# Side-chain replacements in a minibinder against a flavodoxin domain

The target is a flavodoxin domain-containing protein from Bacillota, and the sequence used may represent just one domain of it.

Target sequence: MFTAVVYNSCTGSCKKYAELIAEQLGINAVEFGKAKGLGDGKVVYVGWLFAGKIMGLDKAFDMYDIGAVCQVGMGAVNEDSERIGREKNGIKPEMPLFCLQGGFDLKKLPLHYRLMMTLMNKNIAKRLNEKGELNEQEKATLKMAETGCGEPASWCVDDVVAWCKEH

The starting binder is a 67-residue, three-helix protein: SDALKELYRLAKEFAKKYEKSGGSKEPARNFLEALESLLEDLKENGADDHDIQYVEAMIEMVKEFFL

Folding the sequences together gives this model.
């Protein structure tokens, strides 16, 4: 049923997730835009998040038979992530959306993104430094905002793979 | 590309004014207006979809995090 994992990657996290998913499904991971001739099968689309938008998603729907969407964000995944992702990207309820946390490294971003993210991190750090006591998630966020880098706790794709094997 | 160079120029001007103002919203509103004008120009001139997508995402970032 699924014949490829198509990824659109800025800093390498979508590529890494796509390769993990593809390996477990026994299919190929292919870069977005280079996936001509994929045949009639469905694909998993793995796209990076920028300001809540899954980059390249609209064009990917035009180019491929998308059977599952993965969004890769630099922030922590929480209970609202799927709902927000569906709302901001117009993803219908019957399309599965998987929320994955990617690595974060300011130095790997294009210059215009790096500048904006630097300003955002300064604002985040200012707000958190003005708080009295921080919980563990807030401490991790502050560290990421101050250092400009971070990694997810795990690169788990189990739910994506299980879903693709059943559909 | 010329679109990404213009985007970077606008972002630098915004960042300078935003920090000078102590984080006020006026530089962000001005930046948003410039971005919307750039986006319109890109669409009218048949710019690469990649460039259009970057400008659209920047507009959303300004709306979400700076206004």
């Amino acid at each position: 049923m699924f014949t490829a994992v198509v990824y659109n990657s800025c800093t390498g996290s979508c590529k890494k997730y796509a390769e993990l998913i593809a390996e477990q499904l026994g299919i190929n991971a292919v870069e977005f835009g280079k996936a001509k001739g994929l045949g009639d099968g469905k694909v998993v689309y793995v796209g990076w998040l920028f300001a809540g938008k899954i980059m390249g998603l609209d064009k990917a729907f035009d180019m491929y038979d998308i059977g599952a969407v993965c969004q890769v964000g630099m922030g922590a995944v929480n209970e609202d992530s799927e709902r927000i992702g569906r709302e901001k990207n117009g993803i219908k309820p019957e399309m599965p959306l998987f929320c994955l946390q990617g690595g974060f490294d300011l130095k790997k971003l294009p210059l215009h993104y790096r500048l904006m993210m630097t300003l955002m991190n300064k604002n985040i750090a200012k707000r958190l430094n003005e708080k009295g006591e921080l919980n563990e998630q807030e401490k991790a966020t502050l560290k990421m905002a101050e250092t400009g880098c971070g990694e997810p706790a795990s690169w788990c794709v189990d739910d994506v793979v299980a879903w693709c094997k059943e559909h | 590309s010329d679109a990404l160079k213009e985007l970077y120029r606008l972002a630098k001007e915004f960042a300078k004014k935003y920090e000078k103002s102590g984080g006020s919203k006026e530089p962000a509103r001005n930046f948003l207006e410039a971005l919307e004008s750039l986006l319109e120009d890109l669409k009218e001139n048949g710019a690469d979809d990649h460039d259009i997508q970057y400008v659209e995402a920047m507009i959303e970032m300004v709306k979400e995090f700076f206004l």

The site centers on a helical stretch of the target, where Leu111, His112, Tyr113, Leu115, Met116, Leu119 and Met120 form a largely nonpolar surface beside loop residue Phe50. Binder helices 1 and 3 cover this surface, with salt bridges at its margins. All structures and binding changes described here are computational predictions, not experimental observations.

Each mutant is compared with the current lead, initially the starting binder. Replacements always refer to the binder.

## L4H

L4H, in helix 1, leaves predicted binding essentially unchanged. Leu4 only grazes target His112, whereas histidine rests against it. Other contacts come and go, including the loss of binder Tyr18's hydrogen bond to target Asn123, so gains and losses may cancel. The starting binder remains the current lead.

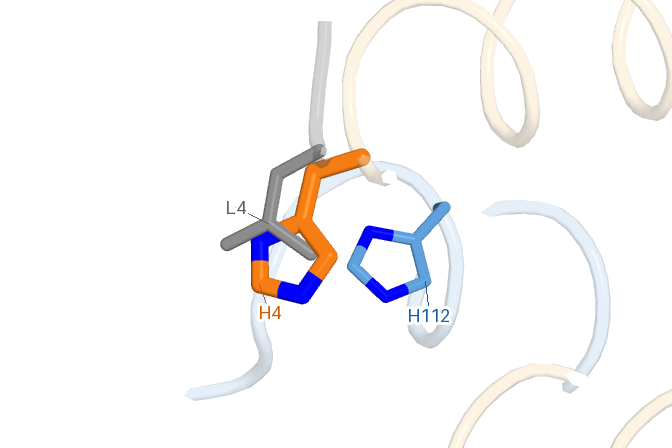
L4H beside target His112, with the old side chain gray, the new one orange and the target's residues blue. Each close-up shows one of several predicted models, with close polar atoms joined by dashes; the text follows the consensus of the predictions, so the two can differ.

## A57W

The calculation neither favors nor disfavors A57W, in helix 3. The large indole ring keeps alanine's contact with target Phe50 and also reaches Met55. There appears to be room here, but extra nonpolar contact brings no evident benefit, and the replacement is not kept.

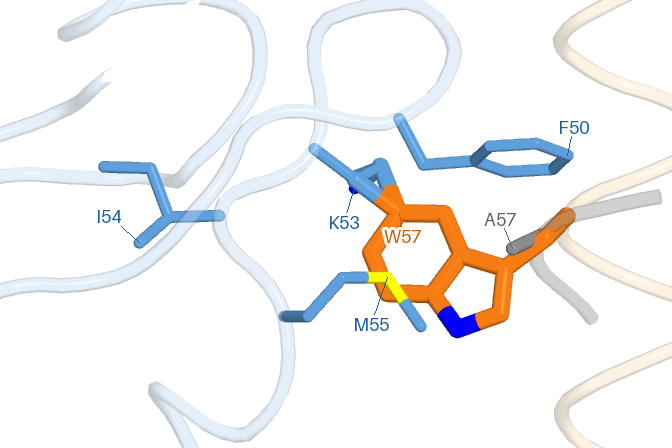
A57W with target Phe50, Lys53, Ile54 and Met55.

## Y8H

With Y8H, in helix 1, predicted binding is about the same. Tyr8 lies against target Leu111, while the smaller histidine only skims Leu111 and His112. Binder Tyr18 again loses its hydrogen bond to target Asn123. Neither interaction seems essential, and the current lead stands.

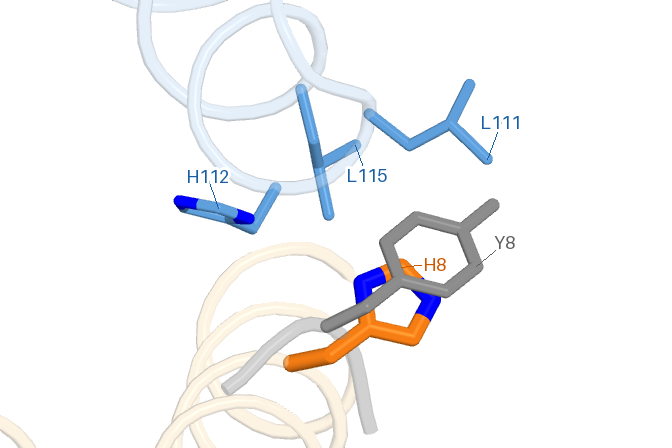
Y8H near target Leu111, His112 and Leu115.

## Y54H

Y54H, in helix 3, improves predicted binding. Tyr54 lies against target Tyr113, and histidine preserves that contact while adding a hydrogen bond to the same residue. A tyrosine offers both an aromatic face and a polar hydroxyl, and the compact imidazole ring probably suits that combination. This mutant becomes the current lead.

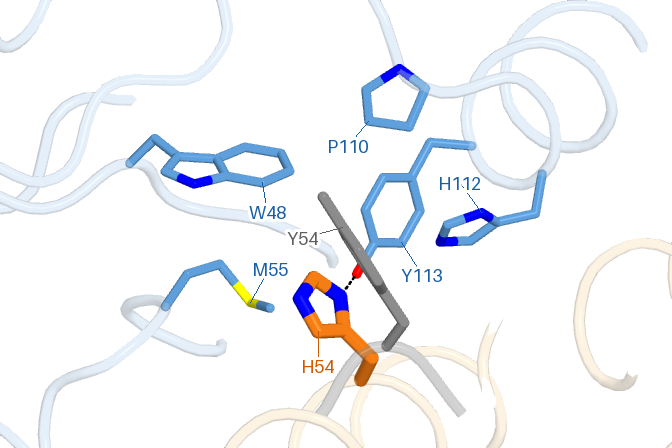
Y54H with target Tyr113 and nearby Trp48, Met55, Pro110 and His112.

## D49F and M61I

Together, D49F and M61I, both in helix 3, are strongly favored by the calculation. Asp49 pairs with target Lys59 in the starting binder but has no persistent partner in the current lead. Phenylalanine instead settles against target Glu31, Phe32 and Gly33, extending the interface. Ile61 retains methionine's contacts with target Phe50 and Met116, and exchanges Met117 and Met120 for Met55 and Tyr113.

Elsewhere, binder His50 meets target Glu31, binder Glu56 pairs with target Lys59, and binder Phe65 reaches target Phe50. Added burial at 49 and a less flexible side chain at 61 could both help, but their shares cannot be separated. Both are carried forward.

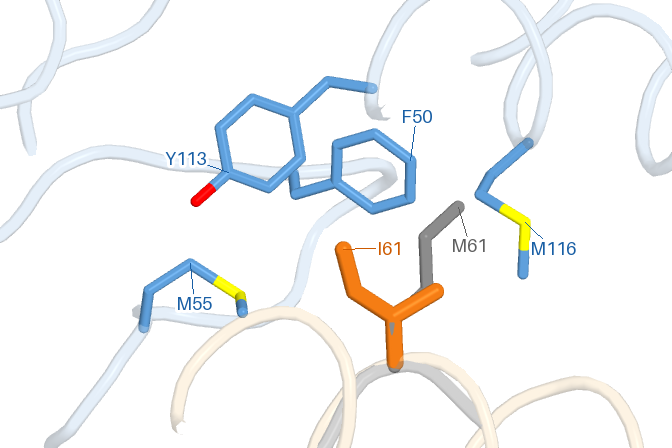
M61I with target Phe50, Met55, Tyr113 and Met116, the old binder overlaid on the new pose.

## A15V and E33A

Combining A15V in helix 1 with E33A in helix 2 reduces predicted binding. Ala15 nestles against target Leu115 and Leu119, but valine makes only glancing contact with them and Met116. Binder Phe65 also loses target Phe50. Position 33 has no lasting target contact in either form, which makes valine the likelier cause, although this pair cannot establish it. Neither is kept.

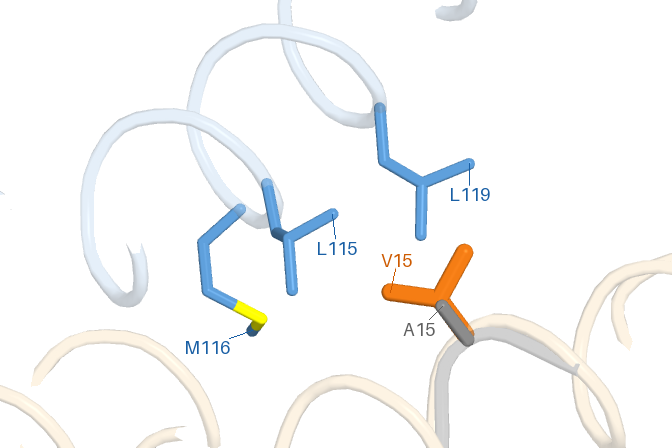
A15V with target Leu115, Met116 and Leu119, the old binder overlaid on the new pose.

## Y8G and A57D

The mutant carrying Y8G in helix 1 and A57D in helix 3 is more likely to bind, by the model. Glycine gives up most of Tyr8's contact with target Leu111 and His112. Binder Ala11 now meets His112 and binder Lys12 meets Leu111 and Leu115, while binder Ala15 loosens its contacts. Removing the ring may let helix 1 settle differently.

In the current lead, Ala57 touches target Tyr113. Aspartate adds a hydrogen bond to it and a contact with target Met55, and a carboxylate is a good partner for a tyrosine hydroxyl. Either replacement could be responsible for the gain, and the double mutant becomes the current lead.

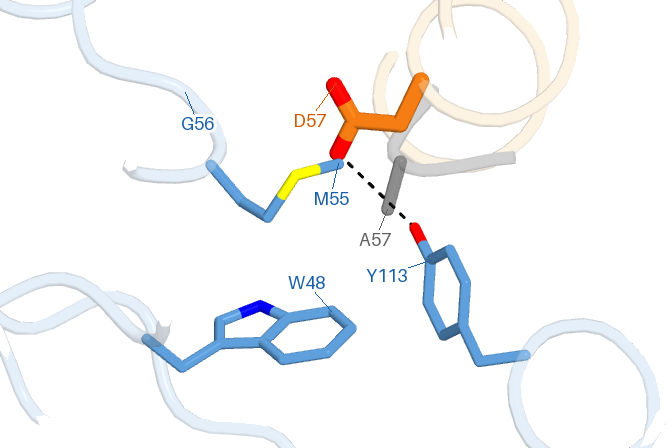
A57D with target Trp48, Met55, Gly56 and Tyr113.

## L4H and F65N

Predicted binding falls sharply with L4H in helix 1 and F65N in helix 3. Histidine, like leucine, merely brushes target His112. Phe65, however, spans target Phe50, Ala51 and Met120, and asparagine retains only Met120. Binder His50 also loses a hydrogen bond to the backbone of target Phe32, and binder His54 loses packing against target Tyr113. A small amide is probably a poor cover for this nonpolar patch, though L4H may contribute. The pair is discarded.

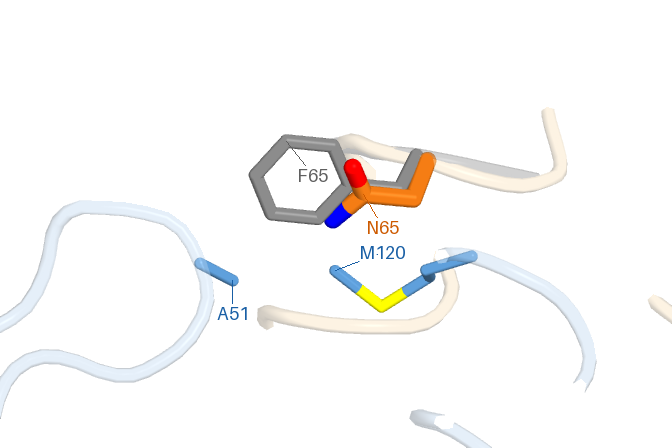
F65N with target Ala51 and Met120, the old binder overlaid on the new pose.

## A15V

On its own, A15V is disfavored by the calculation. Ala15 now only grazes target Leu119. Valine makes contact with target Leu115, but binder Ile61 loses target Met116. The branched side chain, less suited to a helix than alanine, may disturb how the binder sits. Alanine stays.

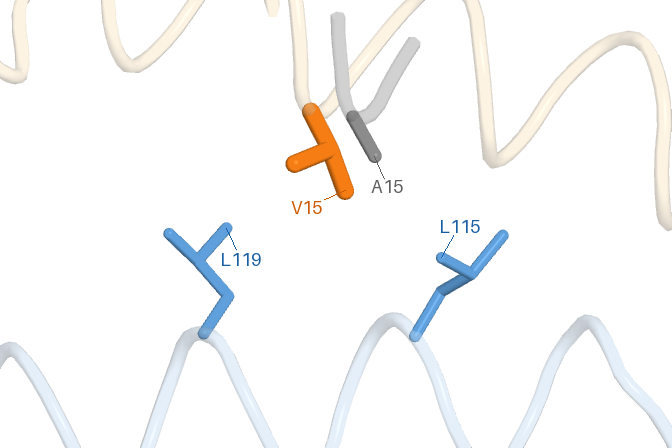
A15V with target Leu115 and Leu119.

## A15V and Q53L

Pairing A15V with Q53L, in helix 3, makes binding less likely, by the model. Val15 only skims target Leu115 and Leu119. Gln53 lies against target Phe32 and Lys59 and hydrogen-bonds to the lysine, whereas leucine, lacking a polar group, keeps only Phe32. Binder Ile61 and Phe65 lose nonpolar contacts as well. Since A15V alone is unfavorable, the cost of Q53L is uncertain. The current lead is retained.

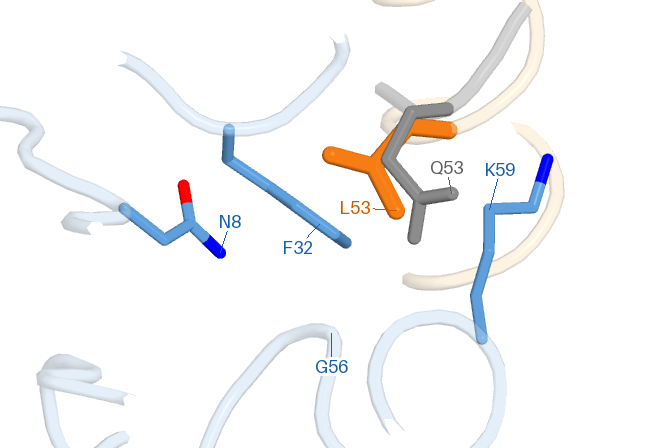
Q53L with target Asn8, Phe32, Gly56 and Lys59.

## Q53L and F65N

Q53L and F65N together greatly reduce predicted binding. The model cannot place this mutant reliably, so its contacts cannot be read. The replacements remove both the amide that bonds to target Lys59 and the ring that covers target Phe50, Ala51 and Met120. Both mutants containing F65N fare very poorly, which implicates it without isolating it. Neither replacement is adopted.

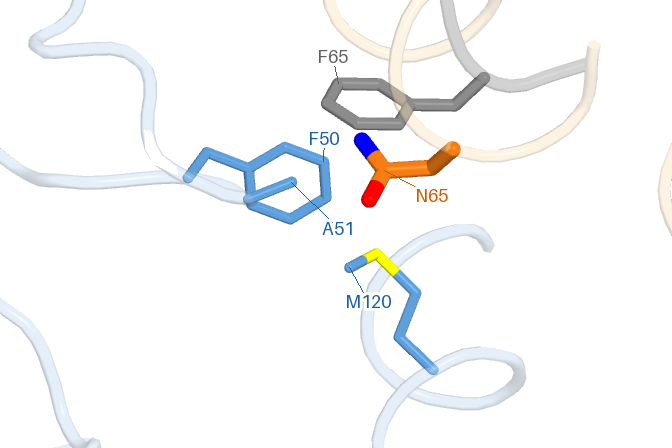
F65N with target Phe50, Ala51 and Met120.

## E56D and M58Q

The calculation disfavors E56D with M58Q, both in helix 3. The shorter Asp56 preserves the salt bridge to target Lys59. Gln58 keeps methionine's contacts with target His112 and Met116 but loses Tyr113. Binder Asp57 trades its hydrogen bond to Tyr113 for one to target Asn8, and binder His50 loses contacts with target Glu31 and Phe32. A polar group in a nonpolar setting, or a shorter reach to the lysine, may shift the helix. Both are dropped.

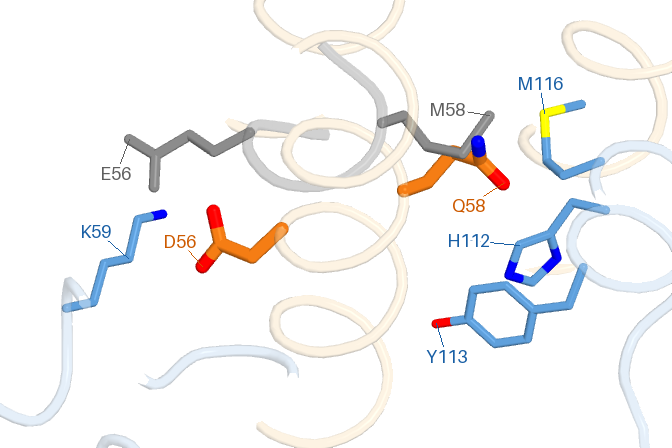
M58Q and E56D with target Lys59, His112, Tyr113 and Met116.

## F14M and E64Q

Predicted binding is reduced by F14M in helix 1 combined with E64Q in helix 3. Methionine touches the same target residues as Phe14, Met116 and Leu119. Neutral Gln64 cannot maintain glutamate's salt bridge to target Lys53. The lost charge pair is the more visible explanation, but exchanging a rigid ring for a flexible chain may also cost something. The current lead stands.

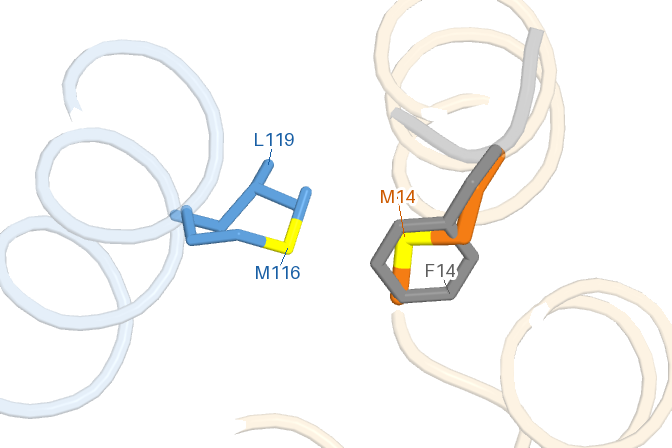
F14M with target Met116 and Leu119.

## E40A

E40A, in helix 2, makes little difference to predicted binding. Neither side chain maintains contact with the target, consistent with a position outside the interface. Glutamate is retained.

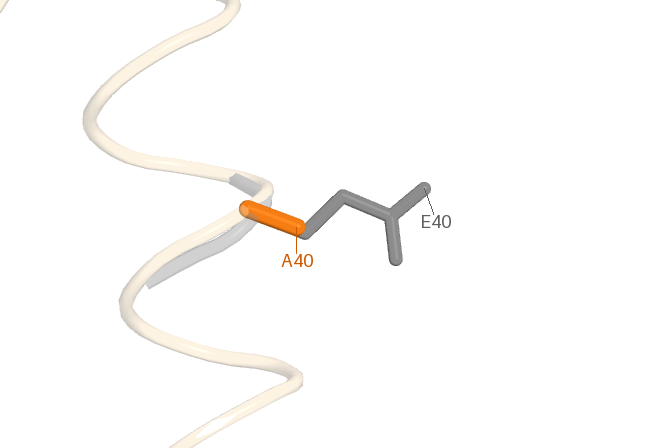
E40A, with no target residue close enough to be drawn.

## L4H

Made alone in the current lead, L4H lowers predicted binding. Leucine's slight contact with target His112 gives way to a histidine contact with target Pro110, which does not readily explain the decline. The same replacement is neutral in the starting binder, so its effect appears to depend on context. Leu4 stays.

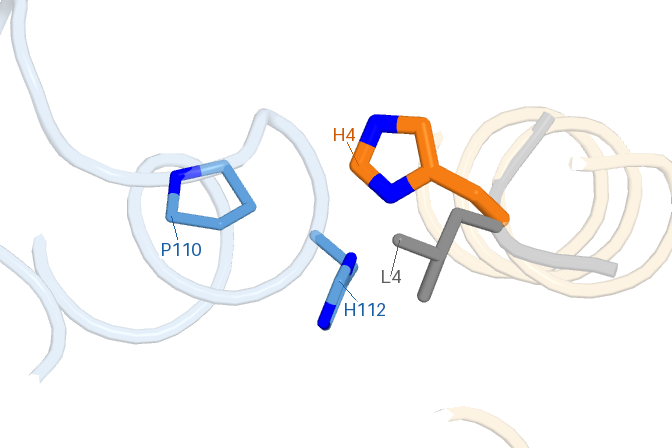
L4H with target Pro110 and His112.

## I61F

I61F, in helix 3, is strongly disfavored by the calculation. Isoleucine fits among target Phe50, Met55, Tyr113 and Met116. Phenylalanine keeps Phe50 and Met116 but leaves the other two for Ala51 and Met120. Binder Lys12 loses target Leu111 and Leu115, and binder His50 loses packing against target Glu31. These distant effects suggest that the ring is too bulky and displaces the binder. Isoleucine is kept.

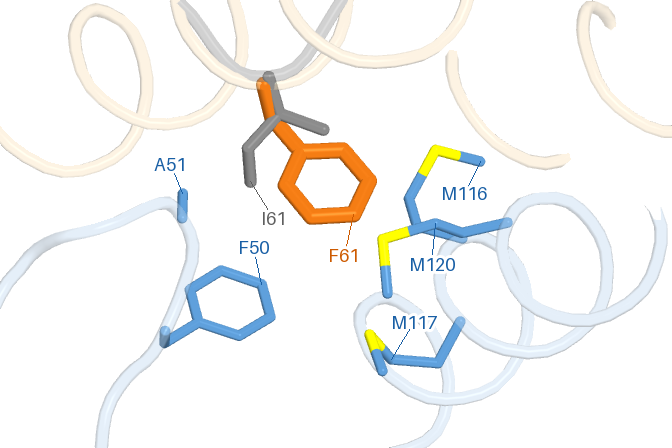
I61F with target Phe50, Ala51, Met116, Met117 and Met120, the old binder overlaid on the new pose.

## F31Y and F49I

With F31Y in helix 2 and F49I in helix 3, the binder is far less likely to bind, by the model. Tyr31 preserves phenylalanine's contact with target Met116. Phe49 by now covers target Phe32, Gly33, Lys59 and Met63, whereas isoleucine holds none of them. Binder Asp57 also loses its hydrogen bond to target Tyr113. Isoleucine probably lacks the reach and flat face this patch needs, although the added hydroxyl at 31 may share the blame. The pair is not kept.

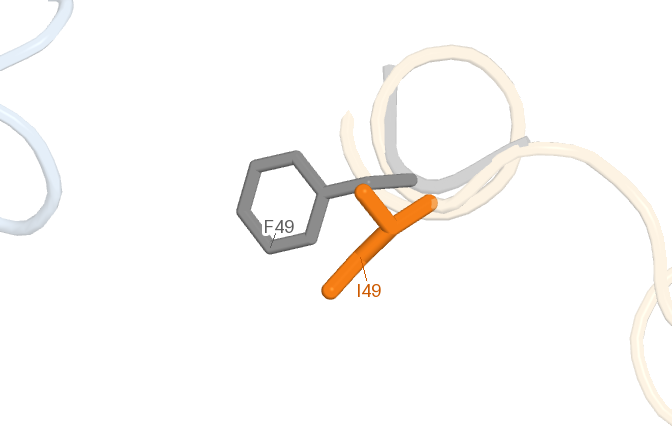
F49I, with the old binder overlaid on the new pose and no target residue close enough to be drawn.

## The resulting design

The best design overall carries Y8G, D49F, Y54H, A57D and M61I. Its predicted binding is greatly improved over the starting binder's, and its interface is modelled with confidence.

Final sequence: SDALKELGRLAKEFAKKYEKSGGSKEPARNFLEALESLLEDLKENGADFHDIQHVEDMIEIVKEFFL

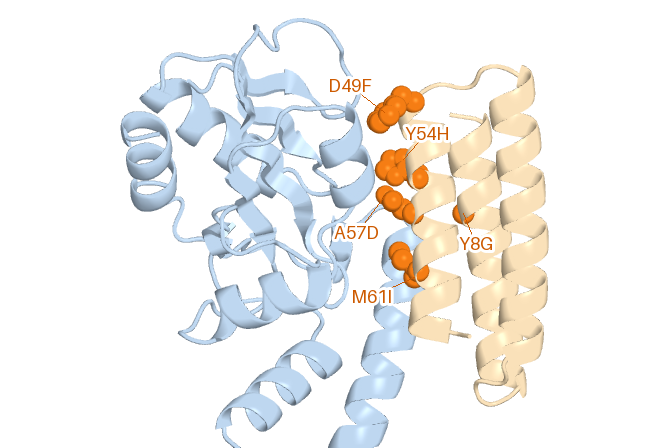
The final complex, with the target pale blue, the binder pale orange and side chains that differ from the start as orange spheres.

## What this target wants from a binder

The predictions favor a closely fitted nonpolar center. Binder Phe14, Phe31, Met58 and Phe66 surround target Met116, while binder Ile61 and Phe65 cover target Phe50 and its neighbors. Position 61 suits a medium-sized aliphatic side chain. Evidence from paired replacements supports aromatic rings at 65 and at 49, where phenylalanine extends the interface to target Phe32.

Around this center, the favored design supplies matched polar partners. Binder His54 and Asp57 hydrogen-bond to target Tyr113, with the histidine's benefit shown on its own. Binder His50 engages target Glu31 and the Phe32 backbone, binder Gln53 and Glu56 engage target Lys59, and binder Glu64 pairs with target Lys53. In helix 1, position 15 prefers alanine to valine, and position 8 needs no large side chain.

The calculation argues against phenylalanine at 61, valine at 15 and, in the final context, histidine at 4. Less certainly, it warns against polar side chains at 58 and 65, removing the ring at 49, and neutralizing the charge at 64.